# Side-chain swaps in a minibinder against an N-acetyltransferase domain

The target is an N-acetyltransferase domain-containing protein from Eubacteriales.

Target sequence: MTLLGKEHKDAIFELCQRLIEENARMSFTDIENIEHLEKWFNDTNVLLYGKLNEAGQLIAMVKATRGVGNKAHSCYLAAATHPDYRKESQASSLTNEVLDDLKNRGVLIARTYIYSWNHASIKTIEKCGFTLSGRVVMHEYDEITGDYIDDLIYYKRLV

Starting binder sequence: MVYRVELNGLDLIVYVDLERDPDGDEYYALEINYRTPSGEWRIRRYRPPRHLDSARDAVMFSVFDLFGDYVQ

Predicted complex (target, then binder):
Amino acid sequence: MTLLGKEHKDAIFELCQRLIEENARMSFTDIENIEHLEKWFNDTNVLLYGKLNEAGQLIAMVKATRGVGNKAHSCYLAAATHPDYRKESQASSLTNEVLDDLKNRGVLIARTYIYSWNHASIKTIEKCGFTLSGRVVMHEYDEITGDYIDDLIYYKRLV
Amino acid sequence: MVYRVELNGLDLIVYVDLERDPDGDEYYALEINYRTPSGEWRIRRYRPPRHLDSARDAVMFSVFDLFGDYVQ
Repeated sequence: MTLLGKEHKDAIFELCQRLIEENARMSFTDIENIEHLEKWFNDTNVLLYGKLNEAGQLIAMVKATRGVGNKAHSCYLAAATHPDYRKESQASSLTNEVLDDLKNRGVLIARTYIYSWNHASIKTIEKCGFTLSGRVVMHEYDEITGDYIDDLIYYKRLV
Repeated sequence: MVYRVELNGLDLIVYVDLERDPDGDEYYALEINYRTPSGEWRIRRYRPPRHLDSARDAVMFSVFDLFGDYVQ
């Protein structure tokens, strides 16, 4: 697990572009220009975690955003795996390492959200011990499944 | 935009507008209608941080911040 910074900017953008190209319909598919990443690097509440292969390519990423003030005990996570590496256990391994680091930083609860069509991500996050706590009902129409999808809300207590 | 959210036993109706301050800077403004366990409707108005990437993130940040730890 690597804590990502400005030196990883090109690797992060390549991952985002690959997700956009495959129409992943998930987190990071709205990052259309590399200048957007400066918002993440400049935000003291944002931690970026990655798994890099031996060639320095980013194969999985977790973005953790901490709450502020009375909510600094909490964070929410957005995660993605590089399309070429999804058949590996990288997502759950990275997520568990991230949760351990966040716990050491004083985070007591992590939350995430996953579109209901994304069964693989649901299985991954449940394997990491997250619990379903809610949903955005009929969040949007999904042309691929031909139905309305929910945006599922999960949490995990770190203590 | 209008979202129906079920979270921690609450049923929320979330209205999201993208607004502009006098300086021209955009921000998300939320109005969240929810029903208490006693059956009474309540309204919370909330403005998430301005650096959020999307309406989806604005909704999720806001419901987590306001209702993520809700105890009846």

All structures here are computed, and every effect on binding is inferred from those models rather than measured.

## The binder's helix and first strand

In the binder's helix, R56 rests against target Y113 and Y115, hydrogen-bonds to Y115 and forms a salt bridge with target D151. How is predicted binding affected by R56T?

Result: Negatively. The mutant has no reliable docked position, so the starting design remains the baseline. Threonine probably cannot replace arginine's combination of reach, hydrogen bonding and charge.

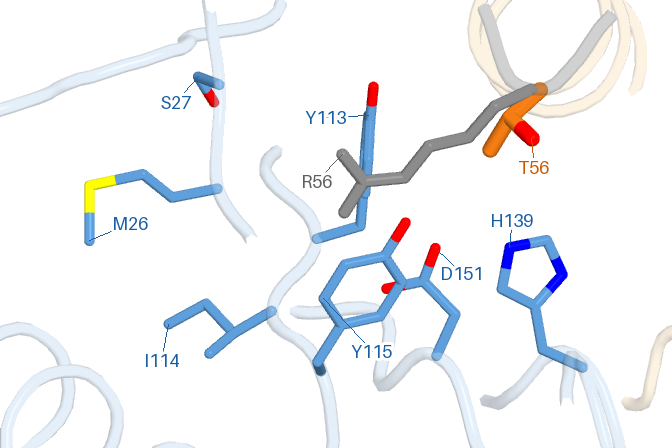
R56T near target Y113, Y115 and D151, with the old side chain gray, the new one orange and target residues blue. Each close-up shows one of several predicted models, with close polar atoms joined by dashes; the text goes by what most predictions agree on, which may be fewer bonds.

R4, in the binder's first strand, makes a backbone hydrogen bond with target V137 and also leans against it. Might R4S make this a weaker binder in the model?

Result: Not weaker, just equivalent in the prediction, and the baseline stays. Serine loses the packing but keeps the backbone bond, suggesting that arginine's side chain adds little.

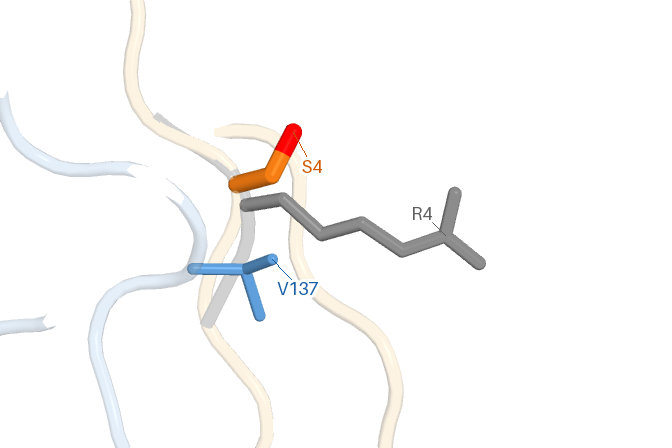
R4S beside target V137.

Binder S62 sits in the helix with no consistent target contact. Would S62T be a step backward?

Result: No, a predicted step forward, and this mutant becomes the baseline. T62 makes no lasting contact either, but binder H51 now packs against target K39. The extra methyl group may act indirectly, though the contacts do not show how.

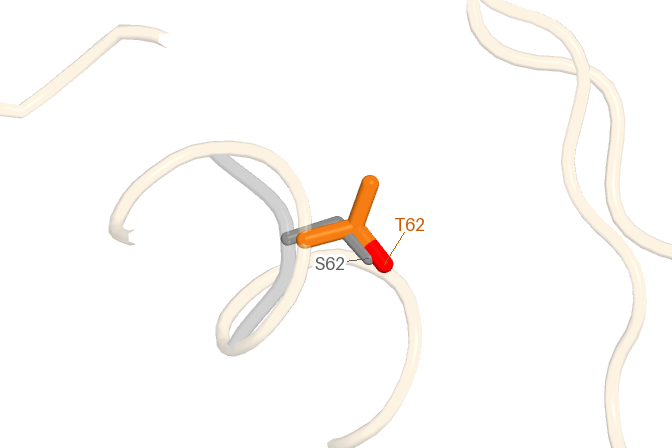
S62T, with no target residue close enough to be drawn.

## The helix and the loop before it

Binder D69, late in the helix, forms salt bridges with target K71 and R111. Is it true that D69L would leave binding unaffected?

Result: No, predicted binding drops, and the swap is discarded. Leucine finds no steady partner. Binder D65 gains a hydrogen bond to target Y76, but binder E6 and F64 lose packing against target R135 and Y113, respectively. A hydrocarbon side chain is probably a poor substitute for an acid between two positive charges.

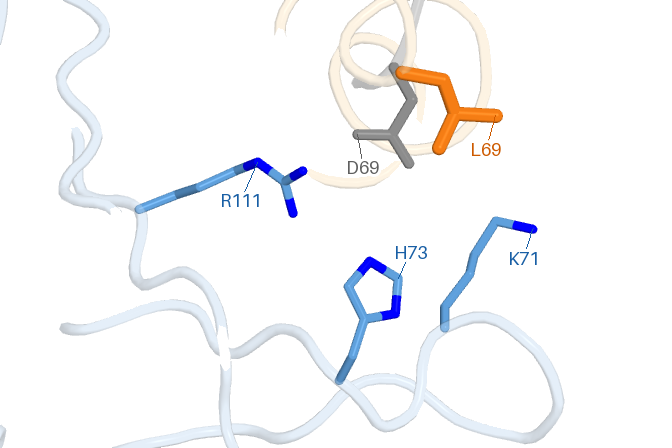
D69L near target K71, H73 and R111.

Binder S54, in the loop before the helix, only grazes target D30. Does the binder bind better with S54A?

Result: No, it is predicted to bind worse, so serine stays. Alanine has no steady contact, and two nearby salt bridges vanish: binder R50 with target D43, and binder D53 with target K63. Serine's hydroxyl may help hold the loop in shape for those pairings.

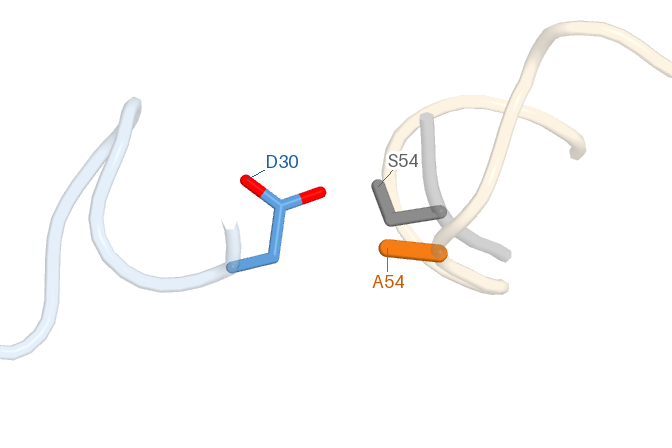
S54A beside target D30.

In the current baseline, binder R56 keeps its contacts with target Y113, Y115 and D151 and also hydrogen-bonds to the Y113 backbone. How is predicted binding affected by R56N?

Result: Very negatively, and the baseline holds. The model cannot place this mutant with confidence. Asparagine can donate hydrogen bonds, but it is probably too short to span these partners and has no charge to offer target D151.

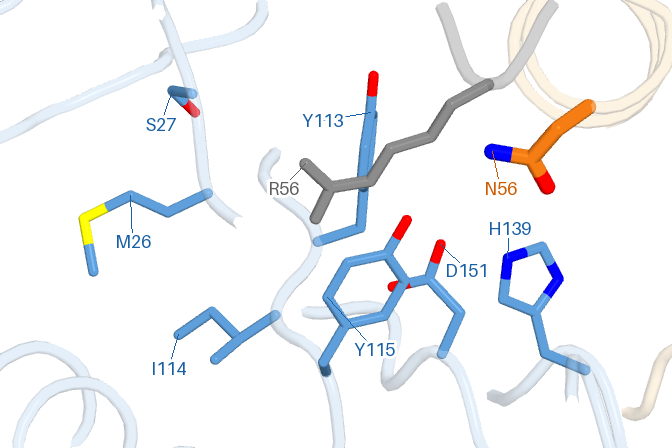
R56N near target Y113, Y115 and D151.

Lysine at the same binder position would keep a positive charge facing target D151. Might R56K weaken binding?

Result: Yes, a far weaker binder is predicted, with no dependable binding mode, and the swap is dropped. Charge alone appears insufficient. Arginine's flat guanidinium group can lie against aromatic rings and donate hydrogen bonds in several directions, which lysine's compact amine imitates poorly.

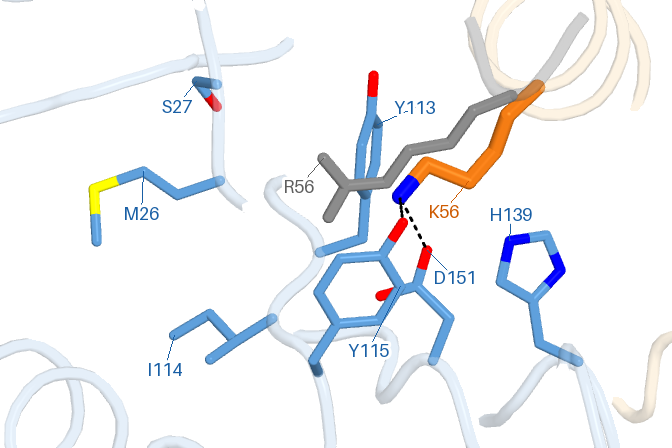
R56K near target Y113, Y115 and D151.

Binder R50, in the loop, forms a salt bridge with target D43. Would R50D be a step backward?

Result: Yes, modelled binding worsens, so arginine stays. Aspartate has no steady target contact, and neighboring binder H51 loses its packing against target K39. The likely cost is replacing an attractive charge pair with two acids.

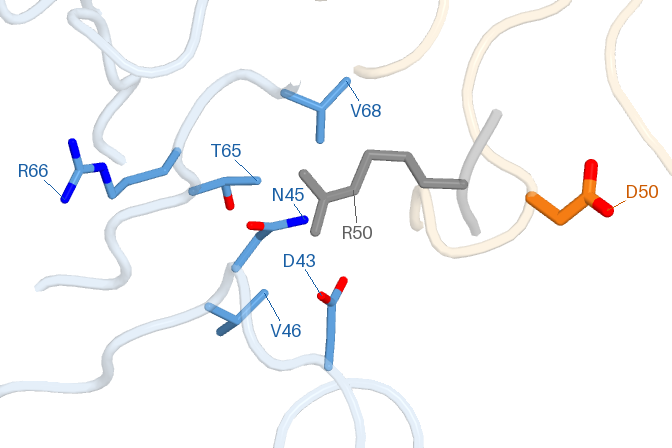
R50D near target D43, N45 and R66.

Valine at binder position 56 would offer a small nonpolar surface where arginine meets target Y113, Y115 and D151. Is it true that R56V would leave binding unaffected?

Result: No, predicted binding falls sharply, and the baseline is unchanged. No trustworthy docked arrangement emerges. Short, branched valine can make none of arginine's side-chain polar bonds and probably reaches the tyrosines poorly.

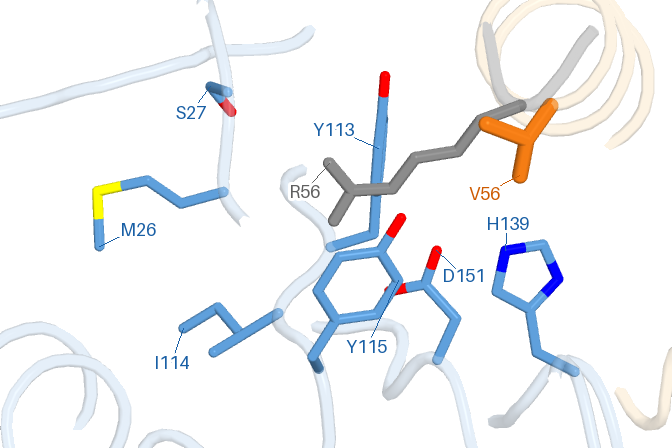
R56V near target Y113, Y115 and D151.

## The strand pairing

Binder E6, in the first strand, makes a backbone hydrogen bond with target R135 and packs against target R135 and V137. Does the binder bind better with E6Y?

Result: No, about the same in the prediction, so glutamate stays. Tyrosine preserves the backbone bond and both packing contacts. The negative charge seems dispensable here, despite the nearby arginine.

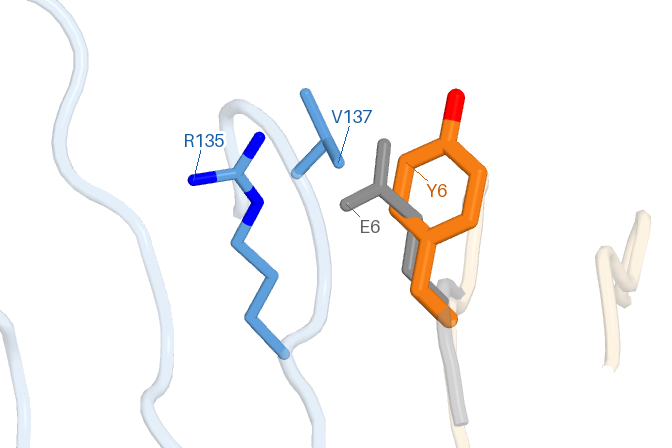
E6Y beside target R135 and V137.

Binder R4 still lies against target V137 and pairs with its backbone. How is predicted binding affected by R4E?

Result: Very positively, and the baseline now carries R4E/S62T. Glutamate keeps only the backbone bond. Farther away, binder F61 gains packing against target T65 and Y113, and binder D65 hydrogen-bonds to target Y76. An acid may suit the surroundings of target R135, but no salt bridge appears, and the local contacts do not explain so large a gain.

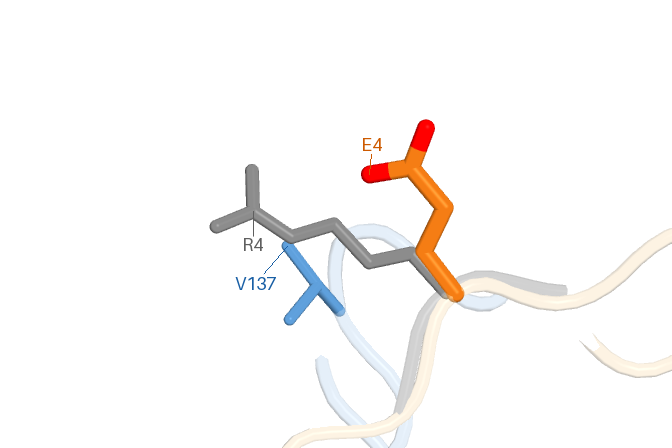
R4E beside target V137.

## Along the helix and its flanking loop

Binder V63, in the helix, has no regular contact with the target. Might V63I make this a weaker binder?

Result: Not weaker; stronger, in fact, by prediction, and V63I joins the baseline. Isoleucine just brushes target I153, while binder V71 gains packing against target R111 and I153 and a backbone hydrogen bond with R111. In exchange, binder V5 loses its packing with target V136, and binder L7 with target S133 and I153. The larger side chain may reseat the binder so that its tail engages.

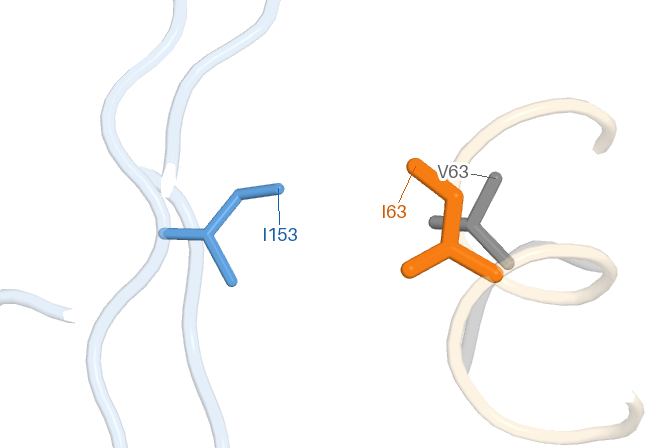
V63I beside target I153.

Binder L52, in the loop, makes only glancing contact with target Y76. Would L52V be a step backward?

Result: No, more like standing still in the model, and the swap is not kept. Valine has no steady contact, while binder V5 regains its packing against target V136. Leucine's light touch probably contributes little.

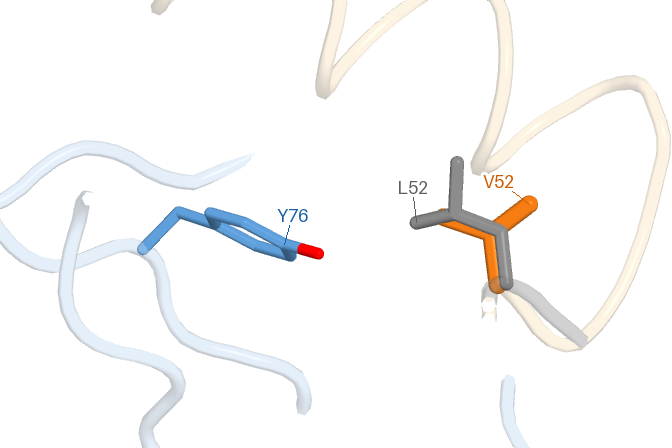
L52V beside target Y76.

Binder R56 now packs against target H139 as well as Y113 and Y115, with its hydrogen bonds and its salt bridge to target D151 intact. Is it true that R56L would leave binding unaffected?

Result: No, predicted binding drops, and arginine is retained. Leucine packs against all four target residues but makes none of the polar bonds. Binder D57 shifts its hydrogen bond from target Y113 to Y76, and binder M60 and F64 lose packing against target D151 and Y113, respectively. Filling the space seems to replace only part of arginine's role.

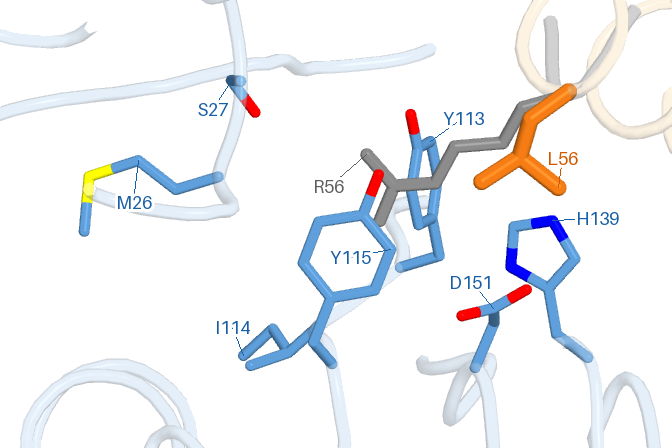
R56L near target Y113, Y115, H139 and D151.

Binder F61, in the helix, rests against target V68 and Y76. Does the binder bind better with F61Y?

Result: No, predicted binding is about the same, and phenylalanine stays. Tyrosine keeps the contact with target Y76, loses the one with V68 and adds no hydrogen bond. The shared aromatic ring probably does the useful work.

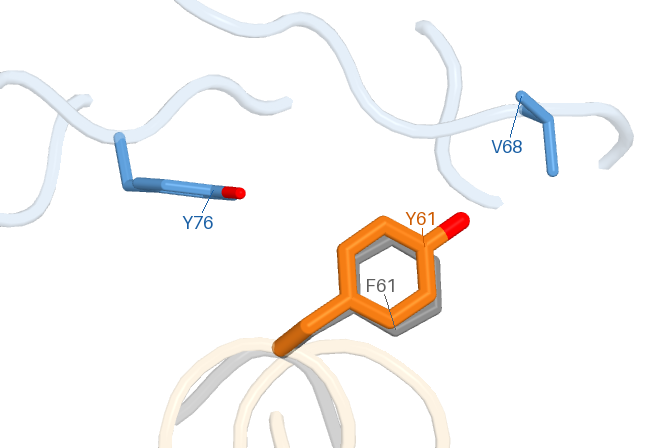
F61Y beside target V68 and Y76.

Glutamate at binder position 56 would reverse the charge of the side chain that meets target Y113, Y115, H139 and D151. How is predicted binding affected by R56E?

Result: Very negatively, and the baseline stands. Glutamate still packs against and hydrogen-bonds to target Y115, but it brings a negative charge close to target D151. Binder D57 again trades target Y113 for Y76. Repulsion probably compounds the loss of arginine's other contacts.

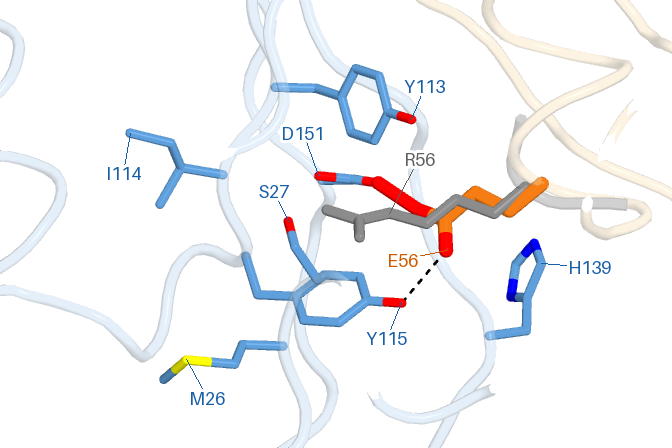
R56E near target Y113, Y115 and D151.

## The strand and the helix rim

Binder E6 now packs only against target V137, while its backbone bonds to target R135. Might E6N weaken binding?

Result: Not weaker, just equivalent as computed, so the baseline stays. Asparagine keeps the backbone bond without the packing. Binder V5 regains contact with target V136, and binder V71 loses it with target I153. The strand pairing appears to matter more than this side chain's packing.

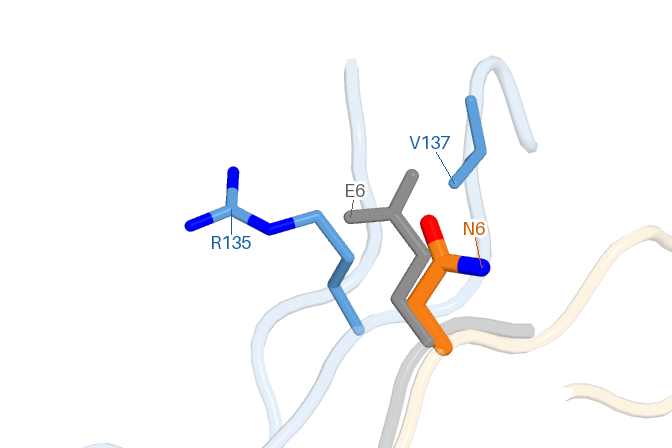
E6N beside target R135 and V137.

Binder D65, in the helix, now only skims target V68 and K71. Would D65E be a step backward?

Result: No, predicted binding stands still, and the swap is not carried forward. The longer glutamate hydrogen-bonds to the backbone of target V68 and packs against target K71, and binder V5 meets target V136 again. Any gain may be offset by the cost of restraining a more flexible side chain.

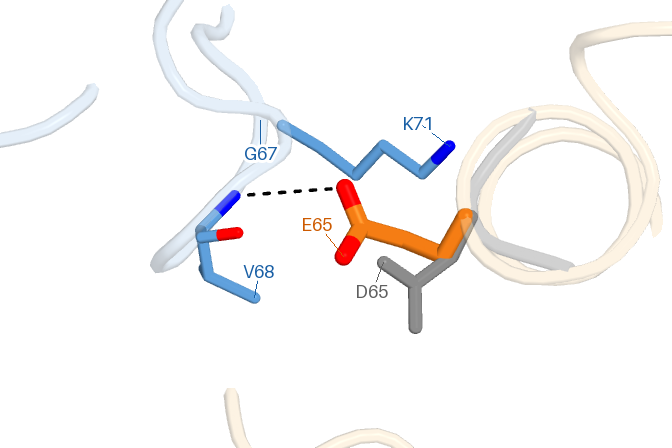
D65E near target G67, V68 and K71.

Threonine at binder position 6 would put a short, branched side chain where glutamate lies on target V137 and pairs with the R135 backbone. Is it true that E6T would leave binding unaffected?

Result: No, predicted binding drops, and glutamate is kept. Threonine retains the pairing and adds a hydrogen bond to the backbone of target R135, but loses the V137 packing. Asparagine loses that packing without penalty, so the contacts leave this drop unexplained.

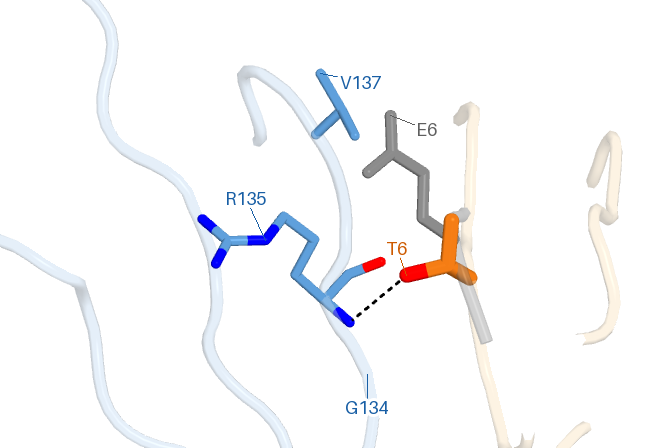
E6T near target G134, R135 and V137.

## What this target wants from a binder

The best design carries R4E/S62T/V63I. Its modelled interface is confident, and it is predicted to bind far better than the starting design.

Final binder sequence: MVYEVELNGLDLIVYVDLERDPDGDEYYALEINYRTPSGEWRIRRYRPPRHLDSARDAVMFTIFDLFGDYVQ

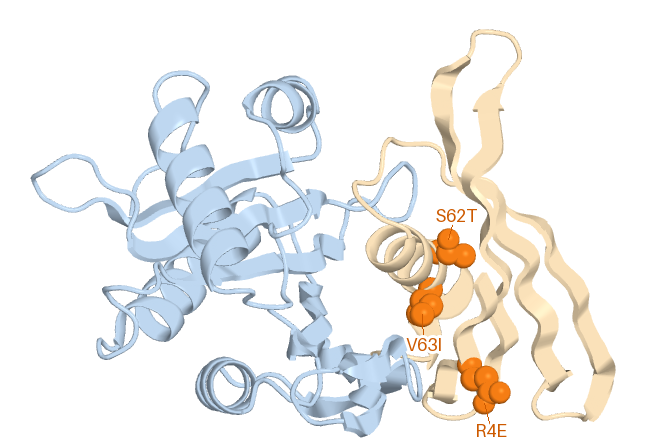
The final complex, with the target pale blue, the binder pale orange and the side chains that differ from the start as orange spheres.

Above all, the predictions favor arginine at binder position 56, where it combines packing, hydrogen bonds and a salt bridge among target Y113, Y115, H139 and D151. Every replacement tried fares worse, including lysine.

Along the helix, the models place nonpolar M60, F61 and F64 against a target surface that includes Y76, Y113 and I153, with binder D57 bonding to target Y113 and binder V71 lying against target R111 and I153. Position 61 accepts either aromatic side chain tested. Threonine at 62 and isoleucine at 63 are favored despite little direct contact.

The binder's strand pairs through its backbone with target R135 and V137, while binder Y3 packs against target V136 and H139. The predictions favor glutamate at position 4 and tolerate glutamate, tyrosine or asparagine at 6.

In the loop, they favor a positive side chain at 50 for target D43 and serine at 54, beside the binder D53 that engages target H36, W40 and K63. Aspartate is preferred to leucine at 69, although its salt bridges are not among the final design's steady contacts.

The predictions argue against acids at binder positions 50 and 56, where they face target acids, and against alanine at 54 or threonine at 6. They also show that an added contact does not guarantee a gain.